Scientist: The target is a DUF695 domain-containing protein from a Chloroflexota bacterium, with this sequence: MSTWFGISTEFTLKPDYDPAALTAAIAAYNDATTPTAARLVDAETLRVETEGEMGCDTPDRLRAGLADLVERFGDGQPVKVHVISEYDYEGRSYSYWLGPKAAVLVALAQELAWRQETLAAAYNQQIGLLVDTADDAFCATEGW

The starting minibinder is: MTAEEKLVELLKQFLEDNKEALVFLKKNGPDFEDFGDFIYELFQFLKDIIEDRVDNEELRERYREIFR

Predicted complex (target, then binder):
Amino acid sequence: MSTWFGISTEFTLKPDYDPAALTAAIAAYNDATTPTAARLVDAETLRVETEGEMGCDTPDRLRAGLADLVERFGDGQPVKVHVISEYDYEGRSYSYWLGPKAAVLVALAQELAWRQETLAAAYNQQIGLLVDTADDAFCATEGW
Amino acid sequence: MTAEEKLVELLKQFLEDNKEALVFLKKNGPDFEDFGDFIYELFQFLKDIIEDRVDNEELRERYREIFR
Repeated sequence: MSTWFGISTEFTLKPDYDPAALTAAIAAYNDATTPTAARLVDAETLRVETEGEMGCDTPDRLRAGLADLVERFGDGQPVKVHVISEYDYEGRSYSYWLGPKAAVLVALAQELAWRQETLAAAYNQQIGLLVDTADDAFCATEGW
Repeated sequence: MTAEEKLVELLKQFLEDNKEALVFLKKNGPDFEDFGDFIYELFQFLKDIIEDRVDNEELRERYREIFR
């Protein structure tokens, strides 16, 4: 069985990485997942980006291999990974974080603050829609 | 206080302060095309932290109440 799946991320490489080790790790990652998924943007930046029909096990290999690349070659900053999945009827985008635990926890706290602001806006919009619907009905009968 | 402990406290407060909004959006979210991905992403974000990144039973209990 196959599925439409994709990931997209970019992260800064640690300043003293072994170029031969990175070249080998990129090749191994692409061989185990999808062709050309990981590639250097420049000497300081690795991009992992792929999307398409994949075997059911490939999404797990993409994530596990990416976690290994970030651990081995990342600069210690948290790395946000954007995901597109059409595995079932819920074909949705979402994100996850990789990187050292303390850095990821800080990034999650910052994302929570952003999501709290967005939640308030979404809730207020939906309440407004319910009030408008109820107001139309009540105005016809109650004179709101 | 550690980063993990701070995040747990922020999440407890977040779930308490927004319980009504979260229950409402969970119940009505699939009917709102513009917010479907937002709601899914928010719940996956909360689930990832609460189940996999921190260890706090009270926080897991509050999350379960929203998703009953």

Every structure and outcome here is computed, and none has been measured.

What does Leu7His/Ala21Gly do to the binder?

Colleague: It underperforms the starting design in silico. In the binder's first helix, Leu7 lies against target Leu108 and Ala109, and Ala21 against target Tyr123. The mutant cannot be placed reliably. Histidine may be too polar for that patch, and glycine may loosen the helix, but their effects can't be separated.

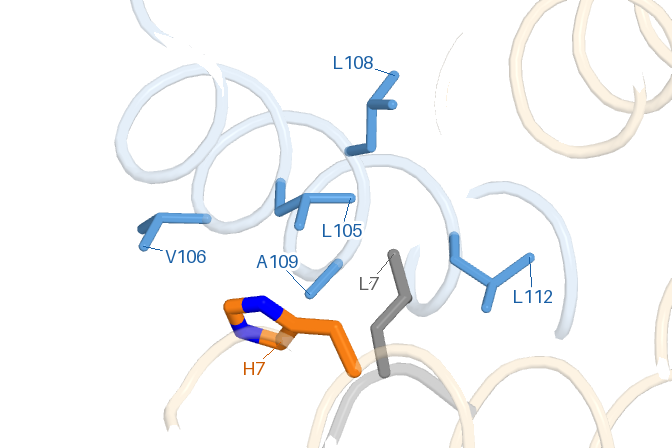
Leu7His near target Leu108 and Ala109, with the old side chain gray, the new one orange and the target's residues blue. Each close-up shows one of several predicted models, with close polar atoms joined by dashes; a bond that most other predictions lack is treated as absent in the text.

Scientist: What about Asn18Val/Phe38Asp?

Colleague: It is predicted to bind more weakly, with no dependable pose. Asn18 touches target Leu119, while Phe38, in the binder's second helix, covers target Thr118, Leu119 and Ala122. A charge on that largely nonpolar surface could be costly, though the valine may contribute too.

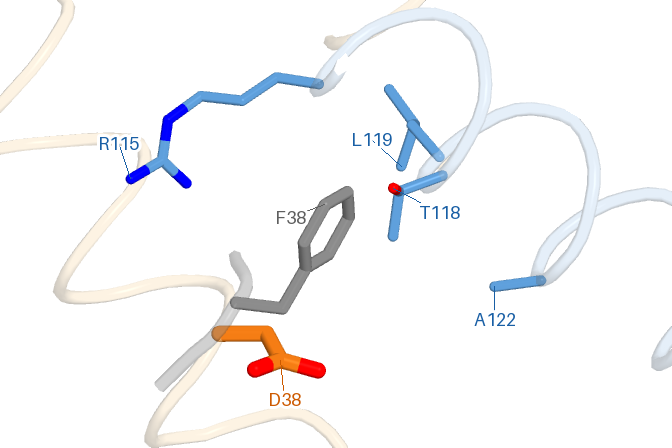
Phe38Asp beside target Thr118, Leu119 and Ala122.

Scientist: And Leu10Phe/Arg53Met?

Colleague: This mutant underperforms in silico, and its position is uncertain. Leu10 only grazes target Ala109 and Leu112. Arg53, despite the nearby positive charge of target Arg63, touches target Leu108 and hydrogen-bonds to the Trp97 backbone. Methionine's side chain cannot make that bond, which is one possible cause.

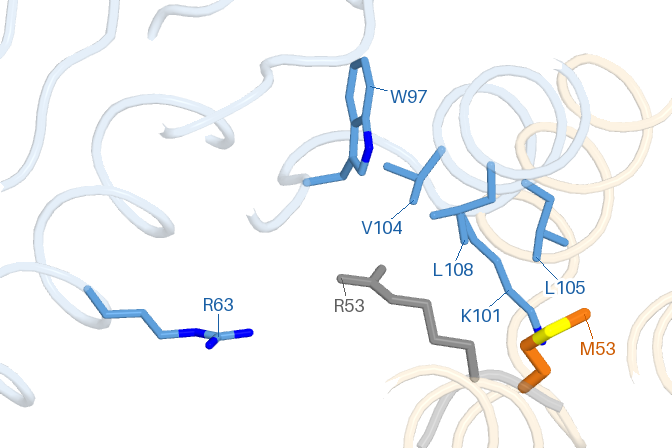
Arg53Met, laid onto the earlier design's pose, near target Arg63, Trp97 and Leu108.

Scientist: How does Ile49Phe fare?

Colleague: Weaker binding is predicted. Ile49, in the second helix, rests on target Leu108, and with phenylalanine the model finds no convincing arrangement. Both residues are hydrophobic, so the ring's size or shape is the likely difficulty.

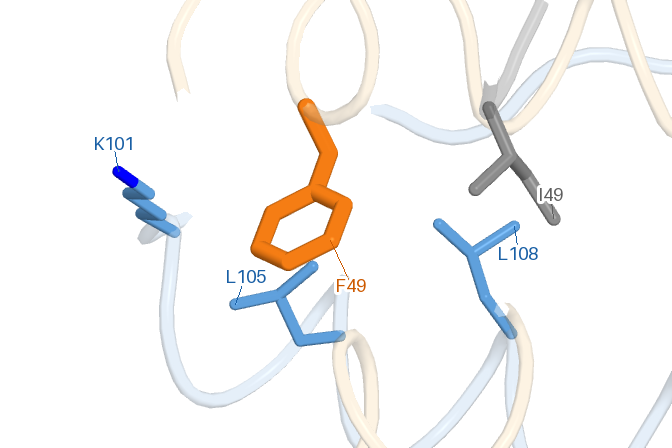
Ile49Phe, laid onto the earlier design's pose, near target Leu105 and Leu108.

Scientist: What happens with Leu25Phe?

Colleague: It is predicted to bind more tightly and becomes the incumbent. Leu25, in the first helix, touches target Gln126, whereas phenylalanine also reaches Leu119, Ala122 and Tyr123. The broad ring seems to fill space along the target helix. Binder Ala21 gains target Leu119 too, although binder Phe38 and Tyr40 lose target Ala122 and Tyr94, respectively.

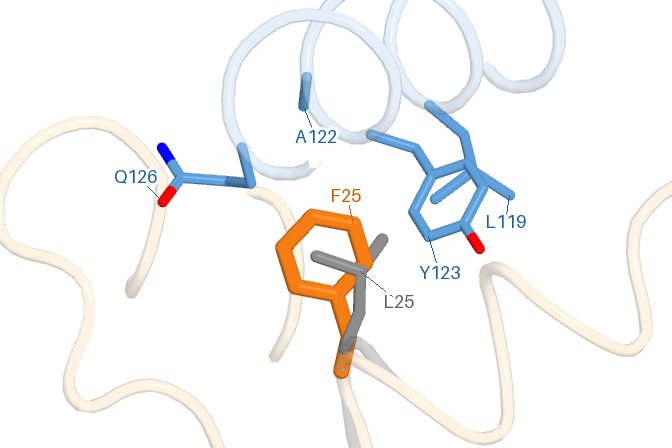
Leu25Phe among target Leu119, Ala122, Tyr123 and Gln126.

Scientist: And Phe25Leu/Phe35Tyr?

Colleague: That underperforms the incumbent in silico by a wide margin. Leucine keeps target Tyr123 and Gln126 but gives up Leu119 and Ala122. In the binder's loop, Tyr35 touches target Ala122 and Gln125 as Phe35 did, and binder Asp34 gains a hydrogen bond to Gln125. Undoing the earlier gain probably hurts, but tyrosine's share is unknown.

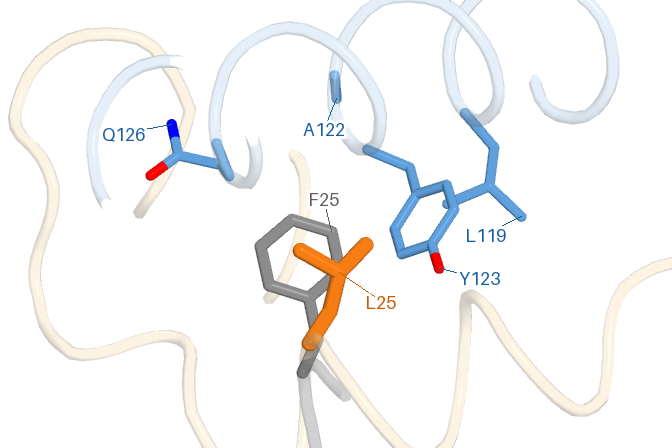
Phe25Leu with target Leu119, Ala122, Tyr123 and Gln126.

Scientist: What comes of Phe14Leu/Phe24Met?

Colleague: Predicted binding is much weaker, and no trustworthy pose emerges. Both rings project from the first helix, Phe14 onto target Leu112, Gln116 and Leu119, and Phe24 onto target Tyr123, Gln126 and Leu130. The replacements remain hydrophobic, so losing a flat aromatic surface at either site may be what matters.

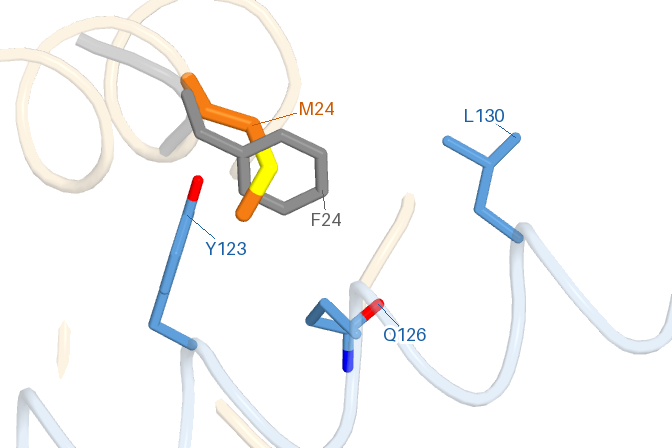
Phe24Met near target Tyr123, Gln126 and Leu130.

Scientist: How about Ala21Ile/Phe24Ser?

Colleague: It underperforms in silico. Ile21 meets the same target residues as alanine, Leu119 and Tyr123. Ser24 just brushes target Tyr123 and loses Gln126 and Leu130. Binder Tyr40 and Arg53 pick up target Tyr94 and Leu108, respectively, but that apparently doesn't compensate. Either substitution could be responsible.

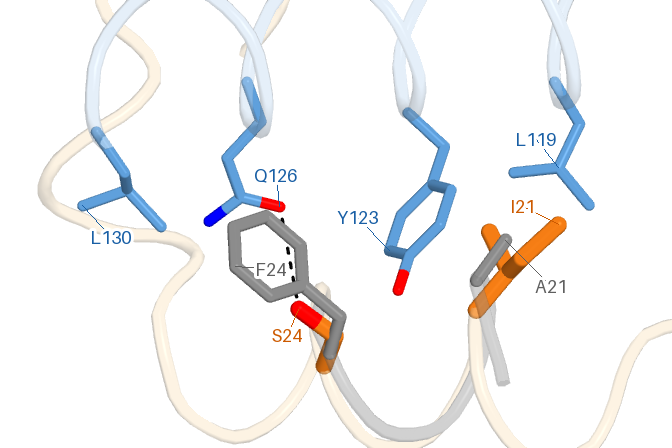
Ala21Ile/Phe24Ser with target Leu119, Tyr123, Gln126 and Leu130.

Scientist: What does Asn28Gln do?

Colleague: Predicted binding is essentially unchanged, so the incumbent stays. Neither amide holds a lasting contact with the target from this spot in the first helix. Binder Phe35 loses target Gln125, with little apparent consequence.

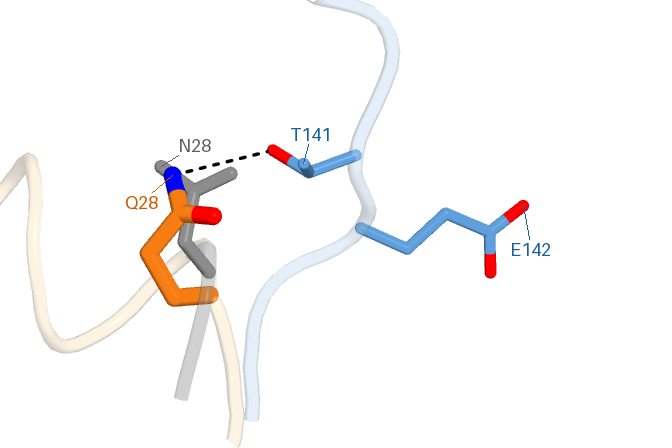
Asn28Gln with target Thr141 and Glu142.

Scientist: And Leu11Ser/Asn28Gln?

Colleague: This pair outperforms the incumbent in silico, and both substitutions carry forward. Since Asn28Gln alone was neutral, the serine probably accounts for it. Leu11 sits against target Leu112, which Ser11 hardly reaches, so local contacts don't explain the gain. The smaller residue may let the binder settle differently: its Asn18 now hydrogen-bonds to target Gln116, its Tyr40 meets Tyr94 and its Arg53 meets Val104.

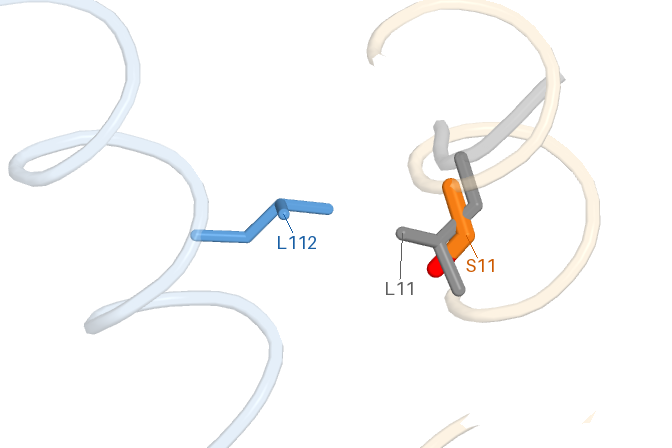
Leu11Ser beside target Leu112.

Scientist: What is the effect of Leu10Lys/Asp48His?

Colleague: The mutant is predicted to bind far more weakly, and its placement is unresolved. Lysine brings a charge near target Ala109 and Leu112, which Leu10 skims. In the second helix, histidine removes the negative charge that pairs Asp48 with target Arg63. Both could be unfavorable.

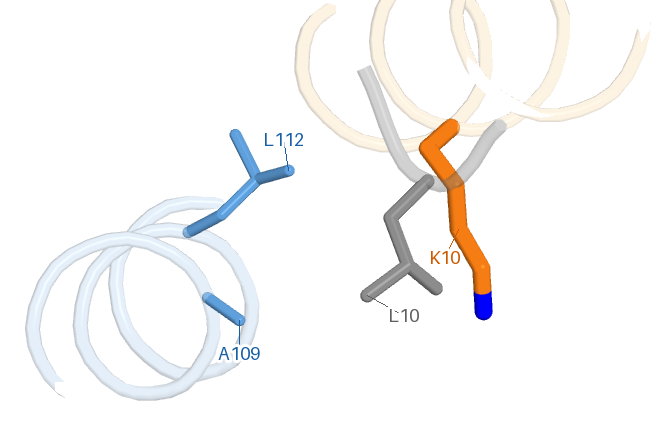
Leu10Lys, laid onto the earlier design's pose, near target Ala109 and Leu112.

Scientist: And Tyr40Phe/Leu42Ile?

Colleague: It underperforms heavily in silico, without a credible pose. Tyr40 lies on Arg92 and Tyr94 of a target strand, and Leu42 on Leu119 of the target helix. One substitution removes a hydroxyl, and the other moves a branch closer to the binder's backbone. The contacts don't reveal why such modest changes cost so much.

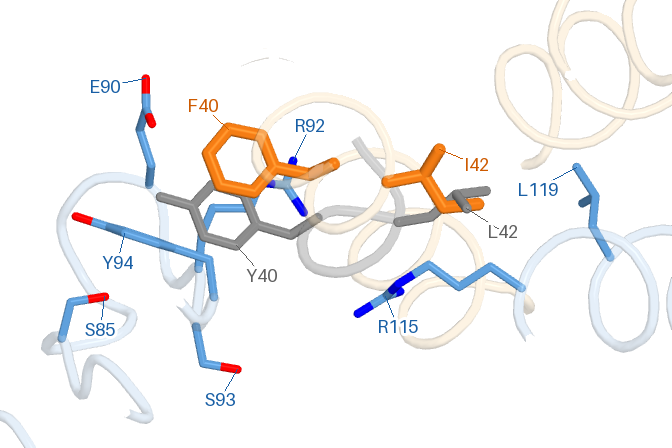
Tyr40Phe/Leu42Ile with target Arg92, Tyr94, Arg115 and Leu119.

Scientist: Where does Ala3Tyr/Asp48His land?

Colleague: It is expected to bind more weakly. Tyr3 keeps alanine's contact with target Leu105 and adds Val106. His48 touches target Tyr96, but trades the salt bridge with Arg63 for a hydrogen bond. Both mutants carrying His48 fall behind, which suggests the charge pair is useful, although neither isolates it.

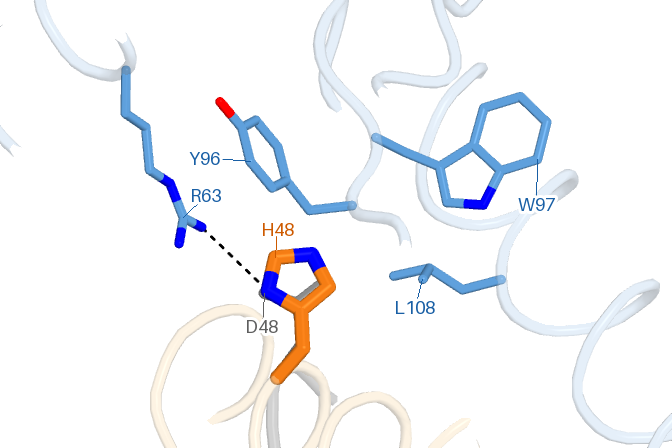
Asp48His near target Arg63 and Tyr96.

Scientist: What about Glu4Asp/Arg53Val?

Colleague: In silico, it underperforms. The shorter Asp4 preserves the salt bridge to target Lys101. Val53 keeps target Leu108 and avoids the like charge of Arg63, but loses Val104 and the hydrogen bond to the Trp97 backbone. As with methionine, losing arginine's polar reach is a plausible but unproven cause.

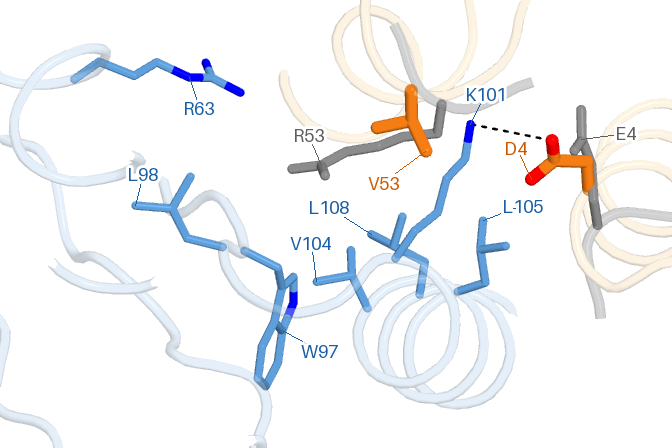
Glu4Asp/Arg53Val with target Arg63, Trp97, Lys101 and Val104.

Scientist: How does Ala21Ile do alone?

Colleague: The prediction is weaker binding. Isoleucine touches target Leu119 and Tyr123 just as alanine does, so the contacts offer no clear reason. Its branched bulk may fit poorly where the helices approach each other.

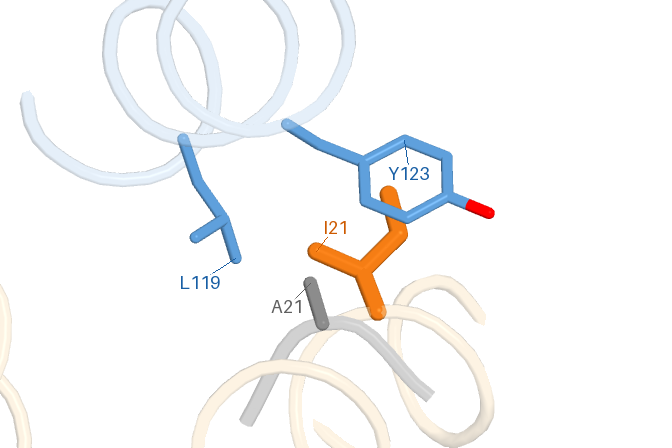
Ala21Ile beside target Leu119 and Tyr123.

Scientist: And Phe14Leu alone?

Colleague: It is predicted to bind much more weakly. The ring spans target Leu112, Gln116 and Leu119, and with leucine the model cannot settle on a pose. This substitution could therefore explain the large drop with Phe14Leu/Phe24Met, leaving methionine's effect open.

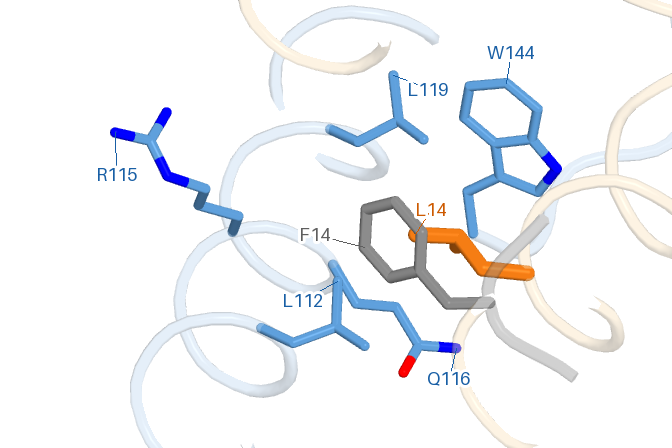
Phe14Leu among target Leu112, Arg115, Gln116 and Leu119.

Scientist: What happens with Asp37Gln/Phe38Leu?

Colleague: It outperforms the incumbent in silico and replaces it. In the second helix, Asp37 barely reaches target Gly91, Arg92 and Ser93, whereas the longer, neutral glutamine hydrogen-bonds to Ser93's side chain and backbone. Leu38 gives up Phe38's close packing, only skimming target Arg115, Thr118 and Ala122. Binder Pro30 and Tyr40 gain Tyr89 in a target loop, while binder Glu41 loses target Ser93 and binder Arg53 loses Val104. A better fit along the strand may explain the gain, but neither substitution is isolated.

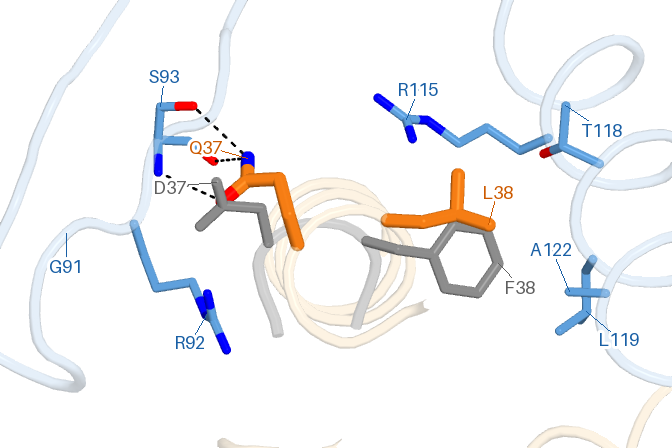
Asp37Gln/Phe38Leu with target Arg92, Ser93, Thr118 and Ala122.

Scientist: And Ala21Ile on this incumbent?

Colleague: Again it underperforms in silico. Ile21 retains target Leu119 and Tyr123, but binder Phe14 loses Leu119 and binder Tyr40 loses target Tyr89. That fits the idea of extra bulk nudging the binder out of place.

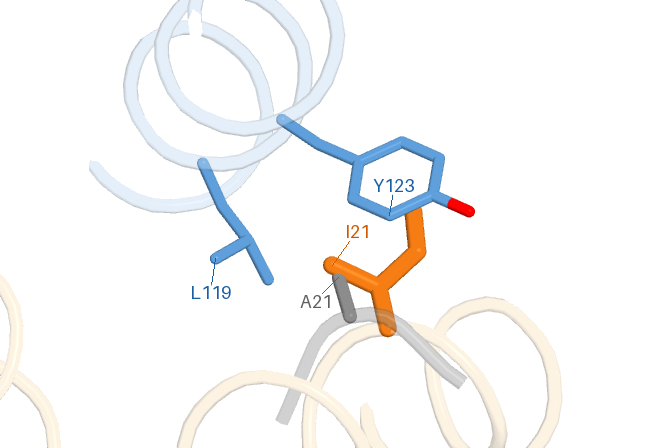
Ala21Ile with target Leu119 and Tyr123.

Scientist: What does Phe14Ile do?

Colleague: Far weaker binding is predicted. Isoleucine keeps target Leu112 and Gln116 but misses Arg115 and Leu119. The first helix appears to shift: binder Leu7 gains target Leu105 and Leu112, Asn18's hydrogen bond moves from target Gln116 to Tyr123, and binder Ala21 loses its target contacts. Like leucine, isoleucine seems unable to cover the ring's footprint.

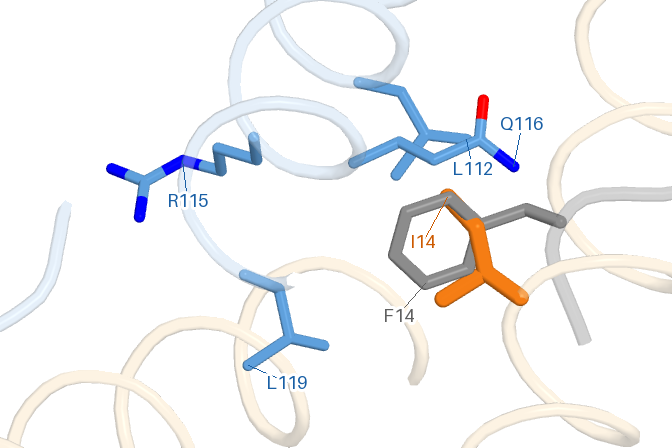
Phe14Ile among target Leu112, Arg115, Gln116 and Leu119.

Scientist: Which design comes out best overall?

Colleague: The one carrying Leu11Ser/Leu25Phe/Asn28Gln/Asp37Gln/Phe38Leu. It is predicted to bind far more tightly than the start, and its interface is modelled with confidence. Its sequence is: MTAEEKLVELSKQFLEDNKEALVFFKKQGPDFEDFGQLIYELFQFLKDIIEDRVDNEELRERYREIFR

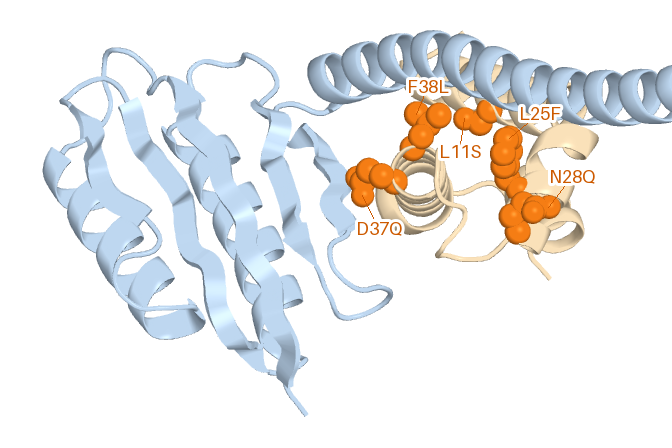
The whole final complex, with the target pale blue, the binder pale orange and side chains that differ from the start as orange spheres.

Scientist: So what does this target want from a binder?

Colleague: The predictions favor hydrophobic coverage of the target helix from Leu105 to Gln126, with each side chain sized to its site. The clearest preferences on the binder are phenylalanine at 14 and 25, alanine over isoleucine at 21 and isoleucine over phenylalanine at 49. Binder Leu7, Phe24, Leu42 and Phe45 complete that surface, and a small serine appears to suit 11.

Around it, the favored design makes polar contacts: binder Glu4, Glu41 and Asp48 pair with target Lys101, Arg115 and Arg63, respectively. Binder Gln37 hydrogen-bonds to target Ser93, Tyr40 to Asp88 and Arg53 to the Trp97 backbone. Support for these is less direct, since none was changed alone.

The predictions argue most firmly against leucine or isoleucine at 14 and against those bulkier residues at 21 and 49. More tentatively, they discourage adding charge at 10 or 38, removing it at 48, or replacing Arg53 with a nonpolar residue.